How does an antibody grip a surface crowded with negative charge? On the nascent polypeptide-associated complex subunit alpha-like UBA domain-containing protein from Chloropicon, the site in question was largely helical, with carboxylates running beside a patch of leucine and phenylalanine. Carboxylates pay to give up their water, while hydrocarbon prefers to be covered, and one binder had to accommodate both.

The target sequence: MGSHEGEVRDDSNKESQQAAQALERVTDHVEERQLDENKVHKAMVALAEADKANREAQRKREKELAAVKISAEDVEVIANEFAIDKKAAELRLREMKGDLEAALKSYFD

The starting antibody Fv: VH: EVQLVESGGGLIQPGGSLRLSCAASGLTISKSVMHWVRQAPGKGLEWVSVLVSSSYISYADSVKGRFTISRNNSKNTLYLQMNSLRAEDTAIYYCARRESIEKFSWGQGTLVTVSS VL: DIQMTQSPSSVSASVGDRVTITCRASQGISKYLAWYQQKPGKAPQLLIYAASSLQSGVPPRFSGSGSGTDFTLTITSLQPEDFASYYCQQTKSLLRLTFGGGTKVEIK

Folding the sequences together gives this model.
């Protein structure tokens, strides 16, 4: 229980040498960990930049598609003629720039 | 099962007018691509008109300006208004609907005779 | 527009004969071709869709072949009920239907 305390206090020359070695070892370990953390940081930044670019491209495409003027009646016809849901029919019509003839033709080879 | 029943055919003089009807069951006309096709006696099949939606209607050159395709959605009925009829418009008139990408459904037809 | 050229315009044949009818499209239509049989006073009845697929209830003596621009309907053993007119139709264009000129198969 009390055997921790008194052993280290009065050896100043040995303590100084042990502290210098410990400091040197800590310094080396910090430098090695810093380099590893720099590699991880660069990788995380690259991944974040790629993810940001992908999200921006997606938003741009979605905005461009949403701006296409389409007829709800035309969406219903495409959905019914090809037995697909309205969301898919709407997307195809937007991809064809609202051109009903082009959208209908796109379902054929 | 899709059924298409044409009516309204008859004998009419040249220059006259007639309206054909196509009553549909087993499909919703307002959501369907609908066609009129005709066949003159002893002749082949000739496409007349298509109604895709209010934004897309088309006609064969031989009937442009004289015929009008339309529908009444509450009655689920397709129409062909035929004006300025000519002898060469004499035919059996069929309505037709694409049943799938490869198939069509047809009615039994209604006869229009244009004769003086 | 896709023009359909059908031949022959008529053929005289006997029961048991093999009859071949051809249809040519003015441009490629892949497999999107149908064959119809029409008897006097009746609406056209579908025989073959997608160039080679037999409609339900159609006897196996009817067969279709071809793709692209050249198509054939074959009746391998003509029966009395097969004396009729036959038409091809391209089904690639949704917005305008075009048909071959027809082939009348008559008893010899």
């Amino acid at each position: 229980m009390g055997s921790h305390e008194g052993e280290v206090r009065d050896d100043s020359n040995k303590e100084s040498q042990q502290a210098a070695q410990a400091l040197e070892r800590v310094t080396d370990h910090v430098e090695e960990r810093q380099l590893d953390e720099n590699k991880v940081h660069k990788a995380m930044v690259a991944l974040a930049e790629a993810d940001k670019a992908n999200r921006e491209a997606q938003r741009k495409r979605e905005k461009e598609l949403a701006a296409v003027k389409i007829s709800a009646e035309d969406v219903e016809v495409i959905a019914n003629e090809f037995a697909i849901d309205k969301k898919a029919a709407e997307l195809r019509l937007r991809e064809m720039k609202g051109d009903l003839e082009a959208a209908l033709k796109s379902y054929f080879d | 099962e899709v059924q298409l029943v044409e009516s309204g055919g008859g004998l009419i003089q040249p220059g006259g007018s007639l309206r054909l009807s196509c009553a549909a069951s087993g499909l919703t006309i307002s959501k369907s691509v609908m066609h009129w096709v005709r066949q003159a006696p002893g002749k082949g099949l000739e496409w007349v008109s298509v109604l895709v939606s209010s934004s897309y209607i088309s006609y064969a050159d031989s009937v442009k300006g004289r015929f009008t395709i339309s529908r009444n959605n509450s009655k689920n009925t397709l129409y062909l208004q035929m004006n300025s009829l000519r002898a060469e418009d004499t035919a059996i008139y069929y309505c037709a609907r694409r049943e799938s990408i490869e198939k069509f459904s047809w009615g039994q037809g209604t006869l229009v005779t244009v004769s003086s | 527009d896709i023009q359909m050229t059908q031949s022959p315009s008529s053929v005289s044949a006997s029961v048991g004969d093999r009859v071949t009818i051809t249809c040519r499209a003015s441009q490629g239509i892949s497999k999107y071709l149908a064959w119809y049989q029409q008897k006097p006073g009746k609406a056209p009845q579908l025989l073959i869709y997608a160039a080679s697929s037999l409609q339900s209830g159609v006897p196996p003596r009817f067969s279709g072949s071809g793709s692209g621009t050249d198509f054939t309907l074959t009746i391998t053993s003509l029966q009395p009920e097969d004396f009729a007119s036959y038409y091809c139709q391209q089904t690639k264009s949704l917005l305008r239907l075009t048909f071959g000129g027809g082939t009348k198969v008559e008893i010899k």

Every structure and outcome here was computed, with predicted complexes judged at their interface, and none was measured. Binder residues carry VH or VL and are numbered sequentially along each chain; all others are the target's. Each candidate was built on and compared with the template, the best design up to then.

The first candidate carried VH Ser32→Tyr, replacing a hydrogen bond donor to Asn80. It was predicted to bind about as well, and the template stayed. The ring lay against Asn80, perhaps offsetting the loss of that bond and of the salt bridge between VH Arg97 and Glu81.

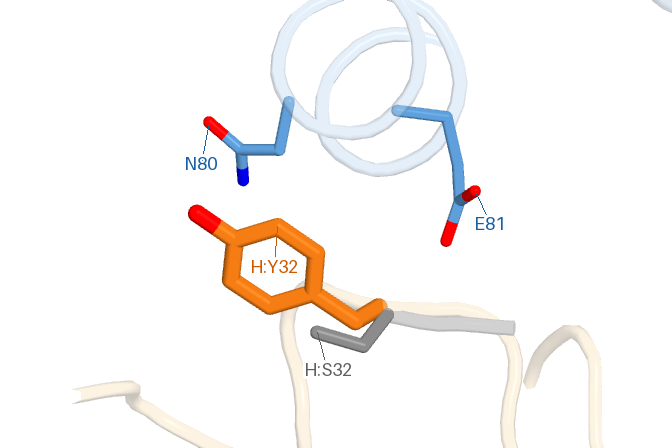
VH Ser32→Tyr near Asn80 and Glu81, with the old side chain gray, the new one orange and target residues blue. The close-ups each come from a single predicted structure, whose polar contacts are dashed; a bond that most other predictions lack is treated as absent in the text.

Next came VH Tyr56→Arg/VH Arg98→Gly/VL Thr91→Pro. The tyrosine had grazed Leu100 and Glu101, the arginine rested on Phe108, and the threonine brushed that same ring. Binding was predicted to be far weaker, and the complex could not be modelled reliably. Glycine and proline may have disturbed the loops.

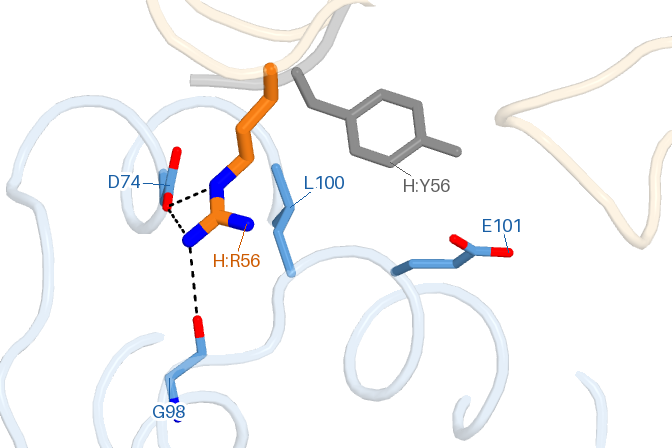
VH Tyr56→Arg near Asp74, Leu100 and Glu101.

In VH Lys31→His/VH Ser55→Leu/VL Lys92→Tyr, the VH lysine had formed a salt bridge with Glu76 and a backbone hydrogen bond to Asn80. The serine bonded to Asp74, and the VL lysine skimmed Phe108 and Asp109. This candidate was far inferior by the score, its placement uncertain. Withdrawing polar partners from acids was a plausible cost.

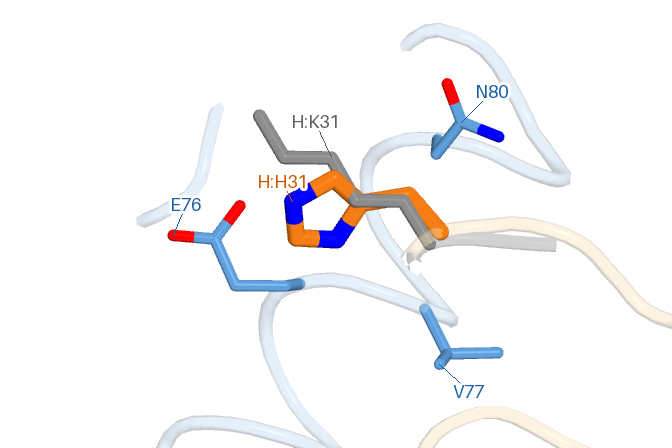
VH Lys31→His near Glu76 and Asn80, overlaid on the template's pose.

VH Lys31→Arg/VH Ser53→Tyr/VL Ser30→Asn changed that Glu76 partner, a serine that touched Glu73 and bonded to Asp74, and another on the fringe of Asp109. It was predicted to bind far worse, with no dependable orientation. The positive charge remained, so bulk or geometry may have been the trouble.

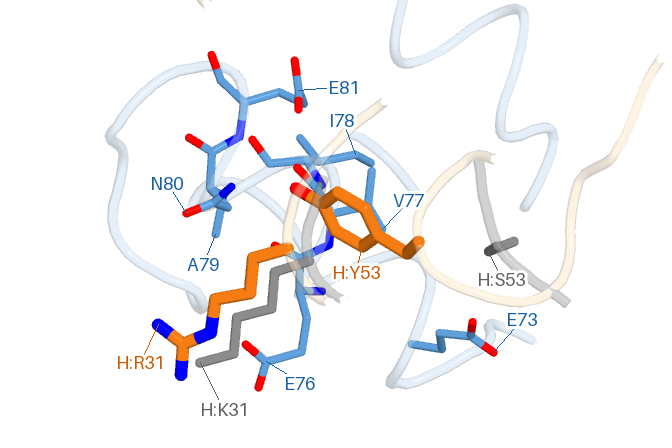
VH Ser53→Tyr/VH Lys31→Arg near Glu73, Glu76 and Asn80, overlaid on the template's pose.

VH Val52→Phe enlarged a residue that sat against Leu100. This substitution was predicted to diminish binding, and the pose became uncertain. The ring was presumably too large for the space.

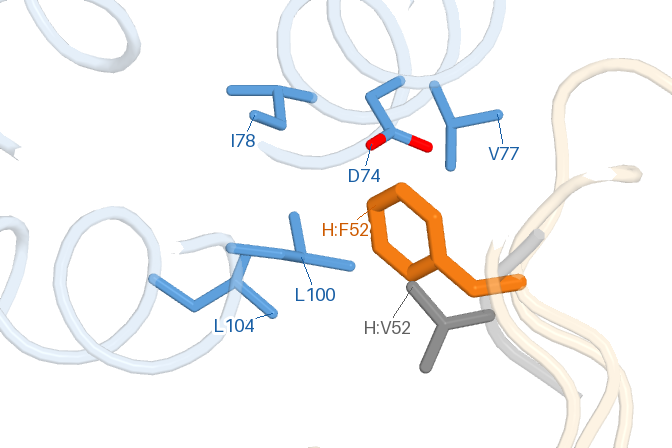
VH Val52→Phe near Val77, Leu100 and Leu104.

VH Val33→Lys/VL Tyr32→Met/VL Leu94→Phe reached across both chains. The valine had met Glu81 through packing and a backbone hydrogen bond, the tyrosine covered Phe108 and bonded to Asp109, and the leucine nestled among Phe82, Leu104 and Phe108. The candidate was predicted to bind far more weakly, leaving no trustworthy structure from which to assign blame.

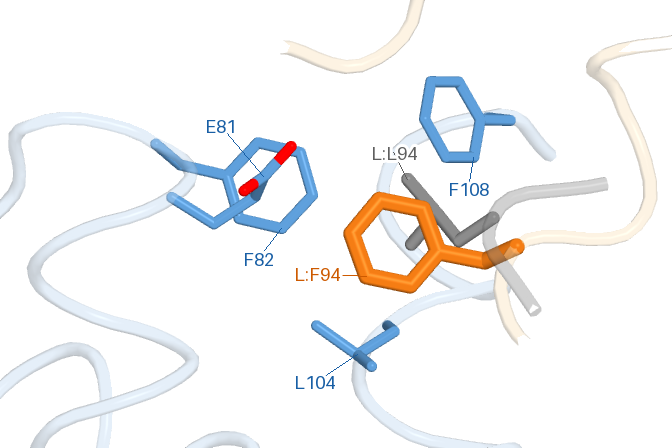
VL Leu94→Phe near Phe82, Leu104 and Phe108.

VH Val33→Arg/VH Ser53→Met/VH Ser55→Lys replaced the valine at Glu81 and both serines bonded to Asp74. By the score it was far inferior, and its position was unresolved. Added positive charge did not suffice, perhaps because long side chains could not fit where short ones had.

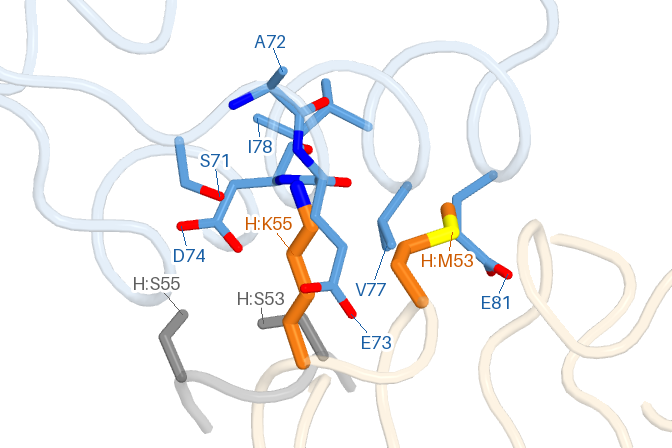
VH Ser53→Met/VH Ser55→Lys near Glu73 and Asp74, overlaid on the template's pose.

With VH Ser53→Glu/VH Arg97→Tyr/VL Tyr32→Ser, the partners of Asp74, Glu81 and Asp109, respectively, all changed. Far worse binding was predicted, without a credible pose. A glutamate beside Glu73 and Asp74 would likely have been repelled.

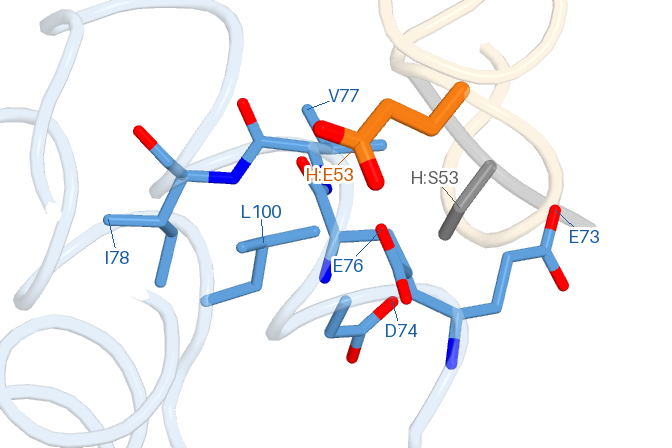
VH Ser53→Glu near Glu73 and Asp74, overlaid on the template's pose.

VH Val52→Ile/VH Arg97→Asp/VL Leu94→Tyr altered the contact with Leu100, the salt bridge to Glu81 and the leucine facing Phe82, Leu104 and Phe108. The set was predicted to diminish binding sharply and gave no clear arrangement. Charge reversal and crowding were both possible causes.

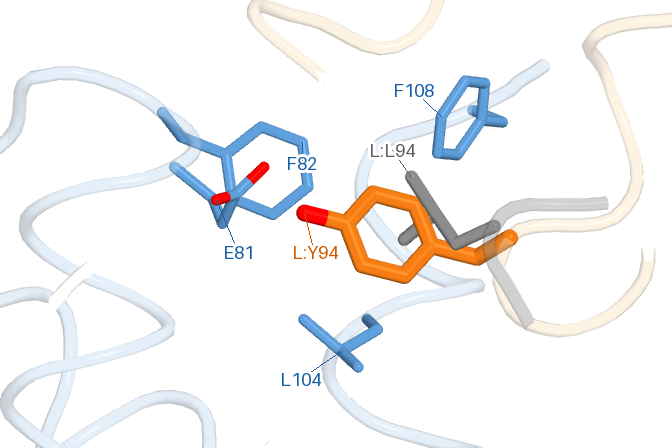
VL Leu94→Tyr near Phe82, Leu104 and Phe108, overlaid on the template's pose.

VH Glu102→Ser changed a CDR-H3 residue that had no lasting contact with the target. It was predicted to bind more tightly and became the template. The serine also stayed clear, but VH Arg98 gained a salt bridge to Glu81 while VH Ile101 left Phe108. Removing a negative charge may have eased repulsion or freed the arginine.

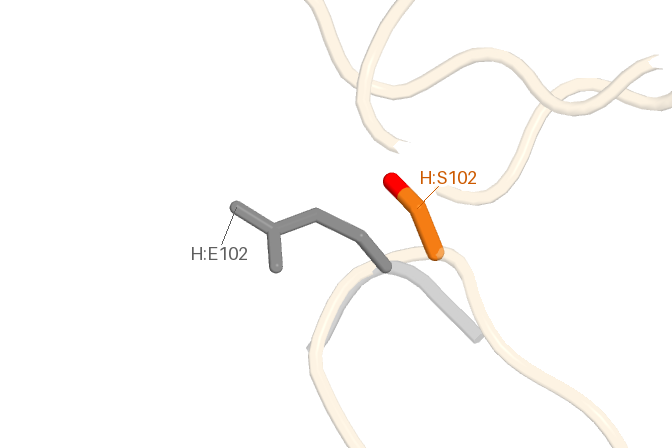
VH Glu102→Ser, with no target residue close enough to draw.

VH Lys31→Val/VH Ser32→Ala/VH Tyr56→Asn removed the lysine paired with Glu76, a serine now just brushing Asn80 and Glu81, and a tyrosine lying on Glu101. Predicted binding was far weaker and the pose unreliable. Losing the salt bridge may have contributed.

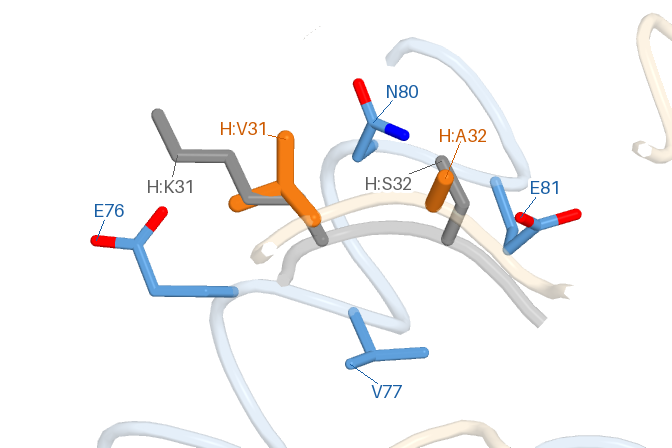
VH Lys31→Val/VH Ser32→Ala near Glu76, Asn80 and Glu81, overlaid on the template's pose.

VH Val33→Ile/VH Arg98→Ser/VH Ile101→Val changed two residues bonded to Glu81, along with an isoleucine that no longer held the target. The combination was predicted to boost binding and was carried forward. VH Ile33 spanned Val77, Glu81 and Leu104, VH Ser98 hydrogen-bonded to Glu81, and VH Val101 made no persistent contact. Both arginine salt bridges to Glu81 were gone, suggesting that broader packing and a neutral donor could compensate, though no substitution could be credited alone.

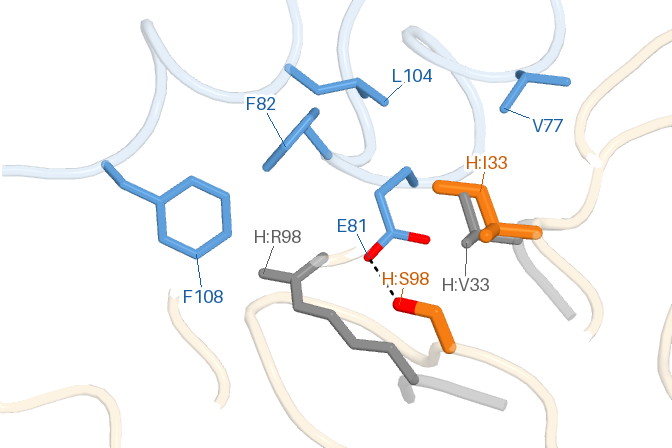
VH Val33→Ile/VH Arg98→Ser near Val77, Glu81 and Leu104.

VH Glu99→Arg reversed a charge at the edge of Glu81. The score was essentially unchanged, so the template stood. VH Val101 reached Phe82 and Phe108, but the arginine found no stable partner, which may be why its charge brought nothing.

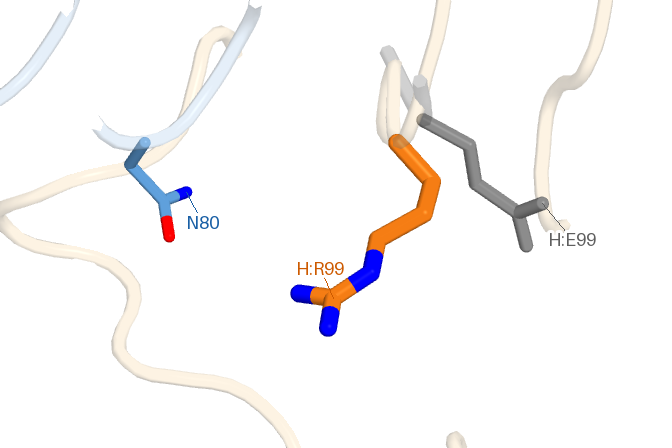
VH Glu99→Arg near Asn80.

VL Tyr32→Val replaced a ring that lay on Phe108 and Asp109 and hydrogen-bonded to the latter's side chain and backbone. It was predicted to bind worse. Valine still touched Phe108, as VH Val101 now did, but the lost bonds to Asp109 probably mattered more.

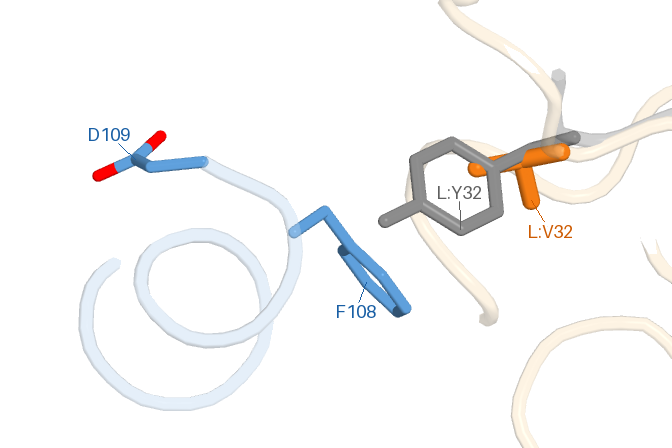
VL Tyr32→Val near Phe108 and Asp109.

VH Ser98→Thr/VL Tyr32→Asn/VL Leu94→Asp changed the serine bonded to Glu81, that same tyrosine, and a leucine now against Glu81 and Phe108. This candidate was predicted to bind far more weakly. Threonine touched Glu81 without bonding, asparagine disengaged, and aspartate brought its charge close to Glu81, a likely source of repulsion.

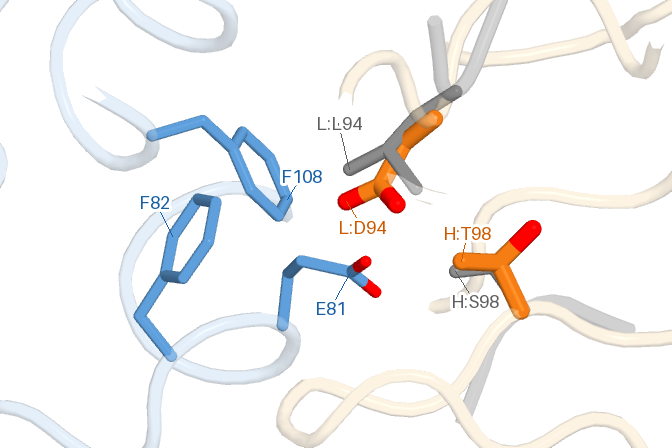
VL Leu94→Asp/VH Ser98→Thr near Glu81, Phe82 and Phe108.

VH Tyr56→Phe took the hydroxyl from a ring then resting on Leu100. Predicted binding was comparable, and the template was kept. The ring's contact shifted to Glu101 and VL Ser30 bonded to Asp109; the hydroxyl seemed dispensable.

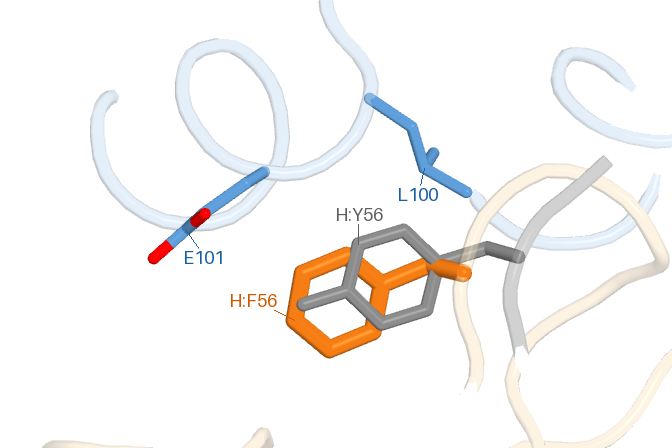
VH Tyr56→Phe near Leu100 and Glu101.

VH Tyr56→Val/VH Arg97→Gln/VL Ser30→Arg involved the same ring and residues that only grazed Asn80 and Asp109, respectively. It proved far inferior by the score. Valine kept Leu100, glutamine held nothing, and the new arginine bonded to the Phe108 backbone. VH Val101 gained contacts, but packing on Val77, Asn80 and Leu104 was lost elsewhere in VH, possibly outweighing those gains.

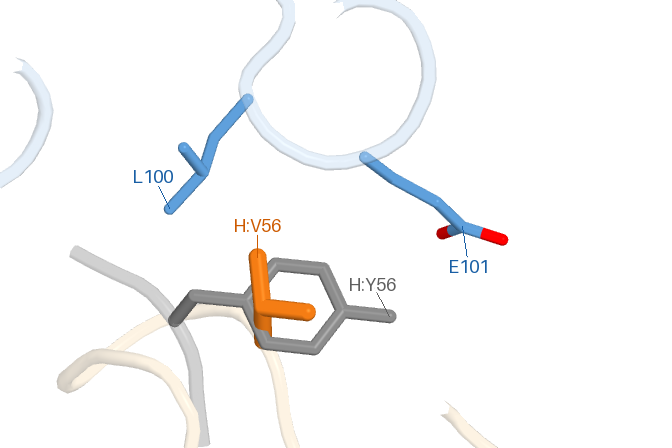
VH Tyr56→Val near Leu100 and Glu101.

VH Tyr56→Leu/VH Ser100→Asn/VL Tyr32→Val replaced the ring on Leu100, a serine skimming Glu81, and the tyrosine bonded to Asp109. It was predicted to bind better and became the template. VH Leu56 covered Leu100 and Glu101, VH Asn100 and VH Val101 made backbone hydrogen bonds with Glu81, and VL Val32 retained Phe108, although VH Ser55 let go of Asp74. Since the VL substitution alone had been unfavorable, the VH pair probably compensated for it.

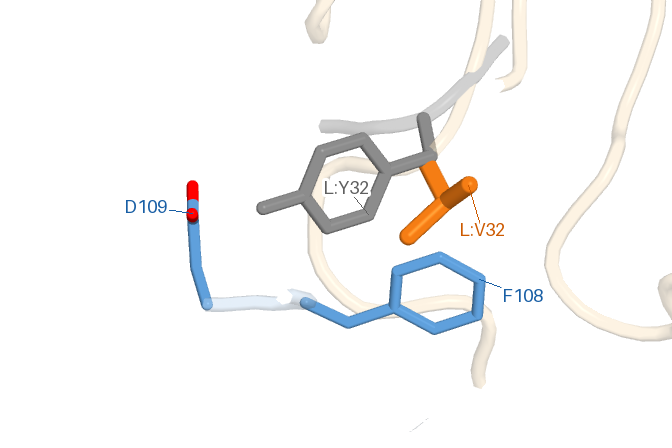
VL Tyr32→Val near Phe108 and Asp109.

That candidate was the best overall, with a confidently modelled interface, and was predicted to bind far more tightly than the start. It carried VH Val33→Ile/VH Tyr56→Leu/VH Arg98→Ser/VH Ser100→Asn/VH Ile101→Val/VH Glu102→Ser/VL Tyr32→Val.

Its sequence: VH: EVQLVESGGGLIQPGGSLRLSCAASGLTISKSIMHWVRQAPGKGLEWVSVLVSSSLISYADSVKGRFTISRNNSKNTLYLQMNSLRAEDTAIYYCARSENVSKFSWGQGTLVTVSS VL: DIQMTQSPSSVSASVGDRVTITCRASQGISKVLAWYQQKPGKAPQLLIYAASSLQSGVPPRFSGSGSGTDFTLTITSLQPEDFASYYCQQTKSLLRLTFGGGTKVEIK

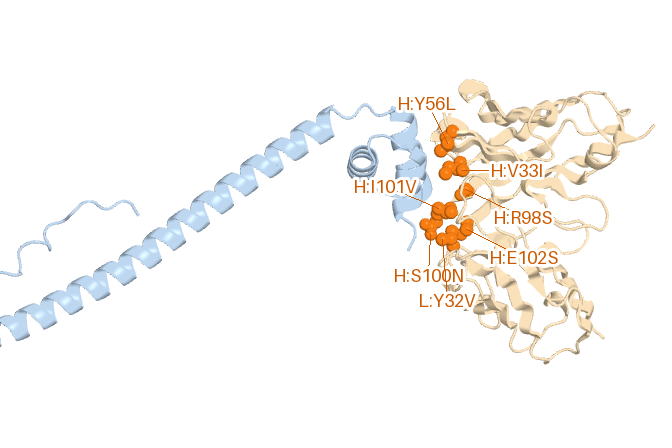
The final complex, with the target pale blue, the binder pale orange and side chains differing from the start as orange spheres.

So what did this target want? For its acids, the predictions favored well-placed partners: VH Lys31 at Glu76, framework VH Arg71 at Glu73, small hydroxyls from VH Ser53 and VH Ser54 at Asp74 and Glu73, and neutral hydrogen bonds to Glu81 from VH Ser98 and the backbone of VH Asn100 and VH Val101.

For its hydrophobic face, they favored moderate aliphatic side chains: VH Ile33 on Val77 and Leu104, VH Val52 and VH Leu56 on Leu100, VH Val101 on Phe82 and Phe108, and VL Leu94 on Leu104 and Phe108. They disfavored a ring at VH 52, an acid at VH 102 and, on its own, trimming VL Tyr32 to valine. With less certainty, because those substitutions came in groups, they argued against bulk at VH 53 and 55, long cations at VH 33, and carboxylates facing Asp74 or Glu81.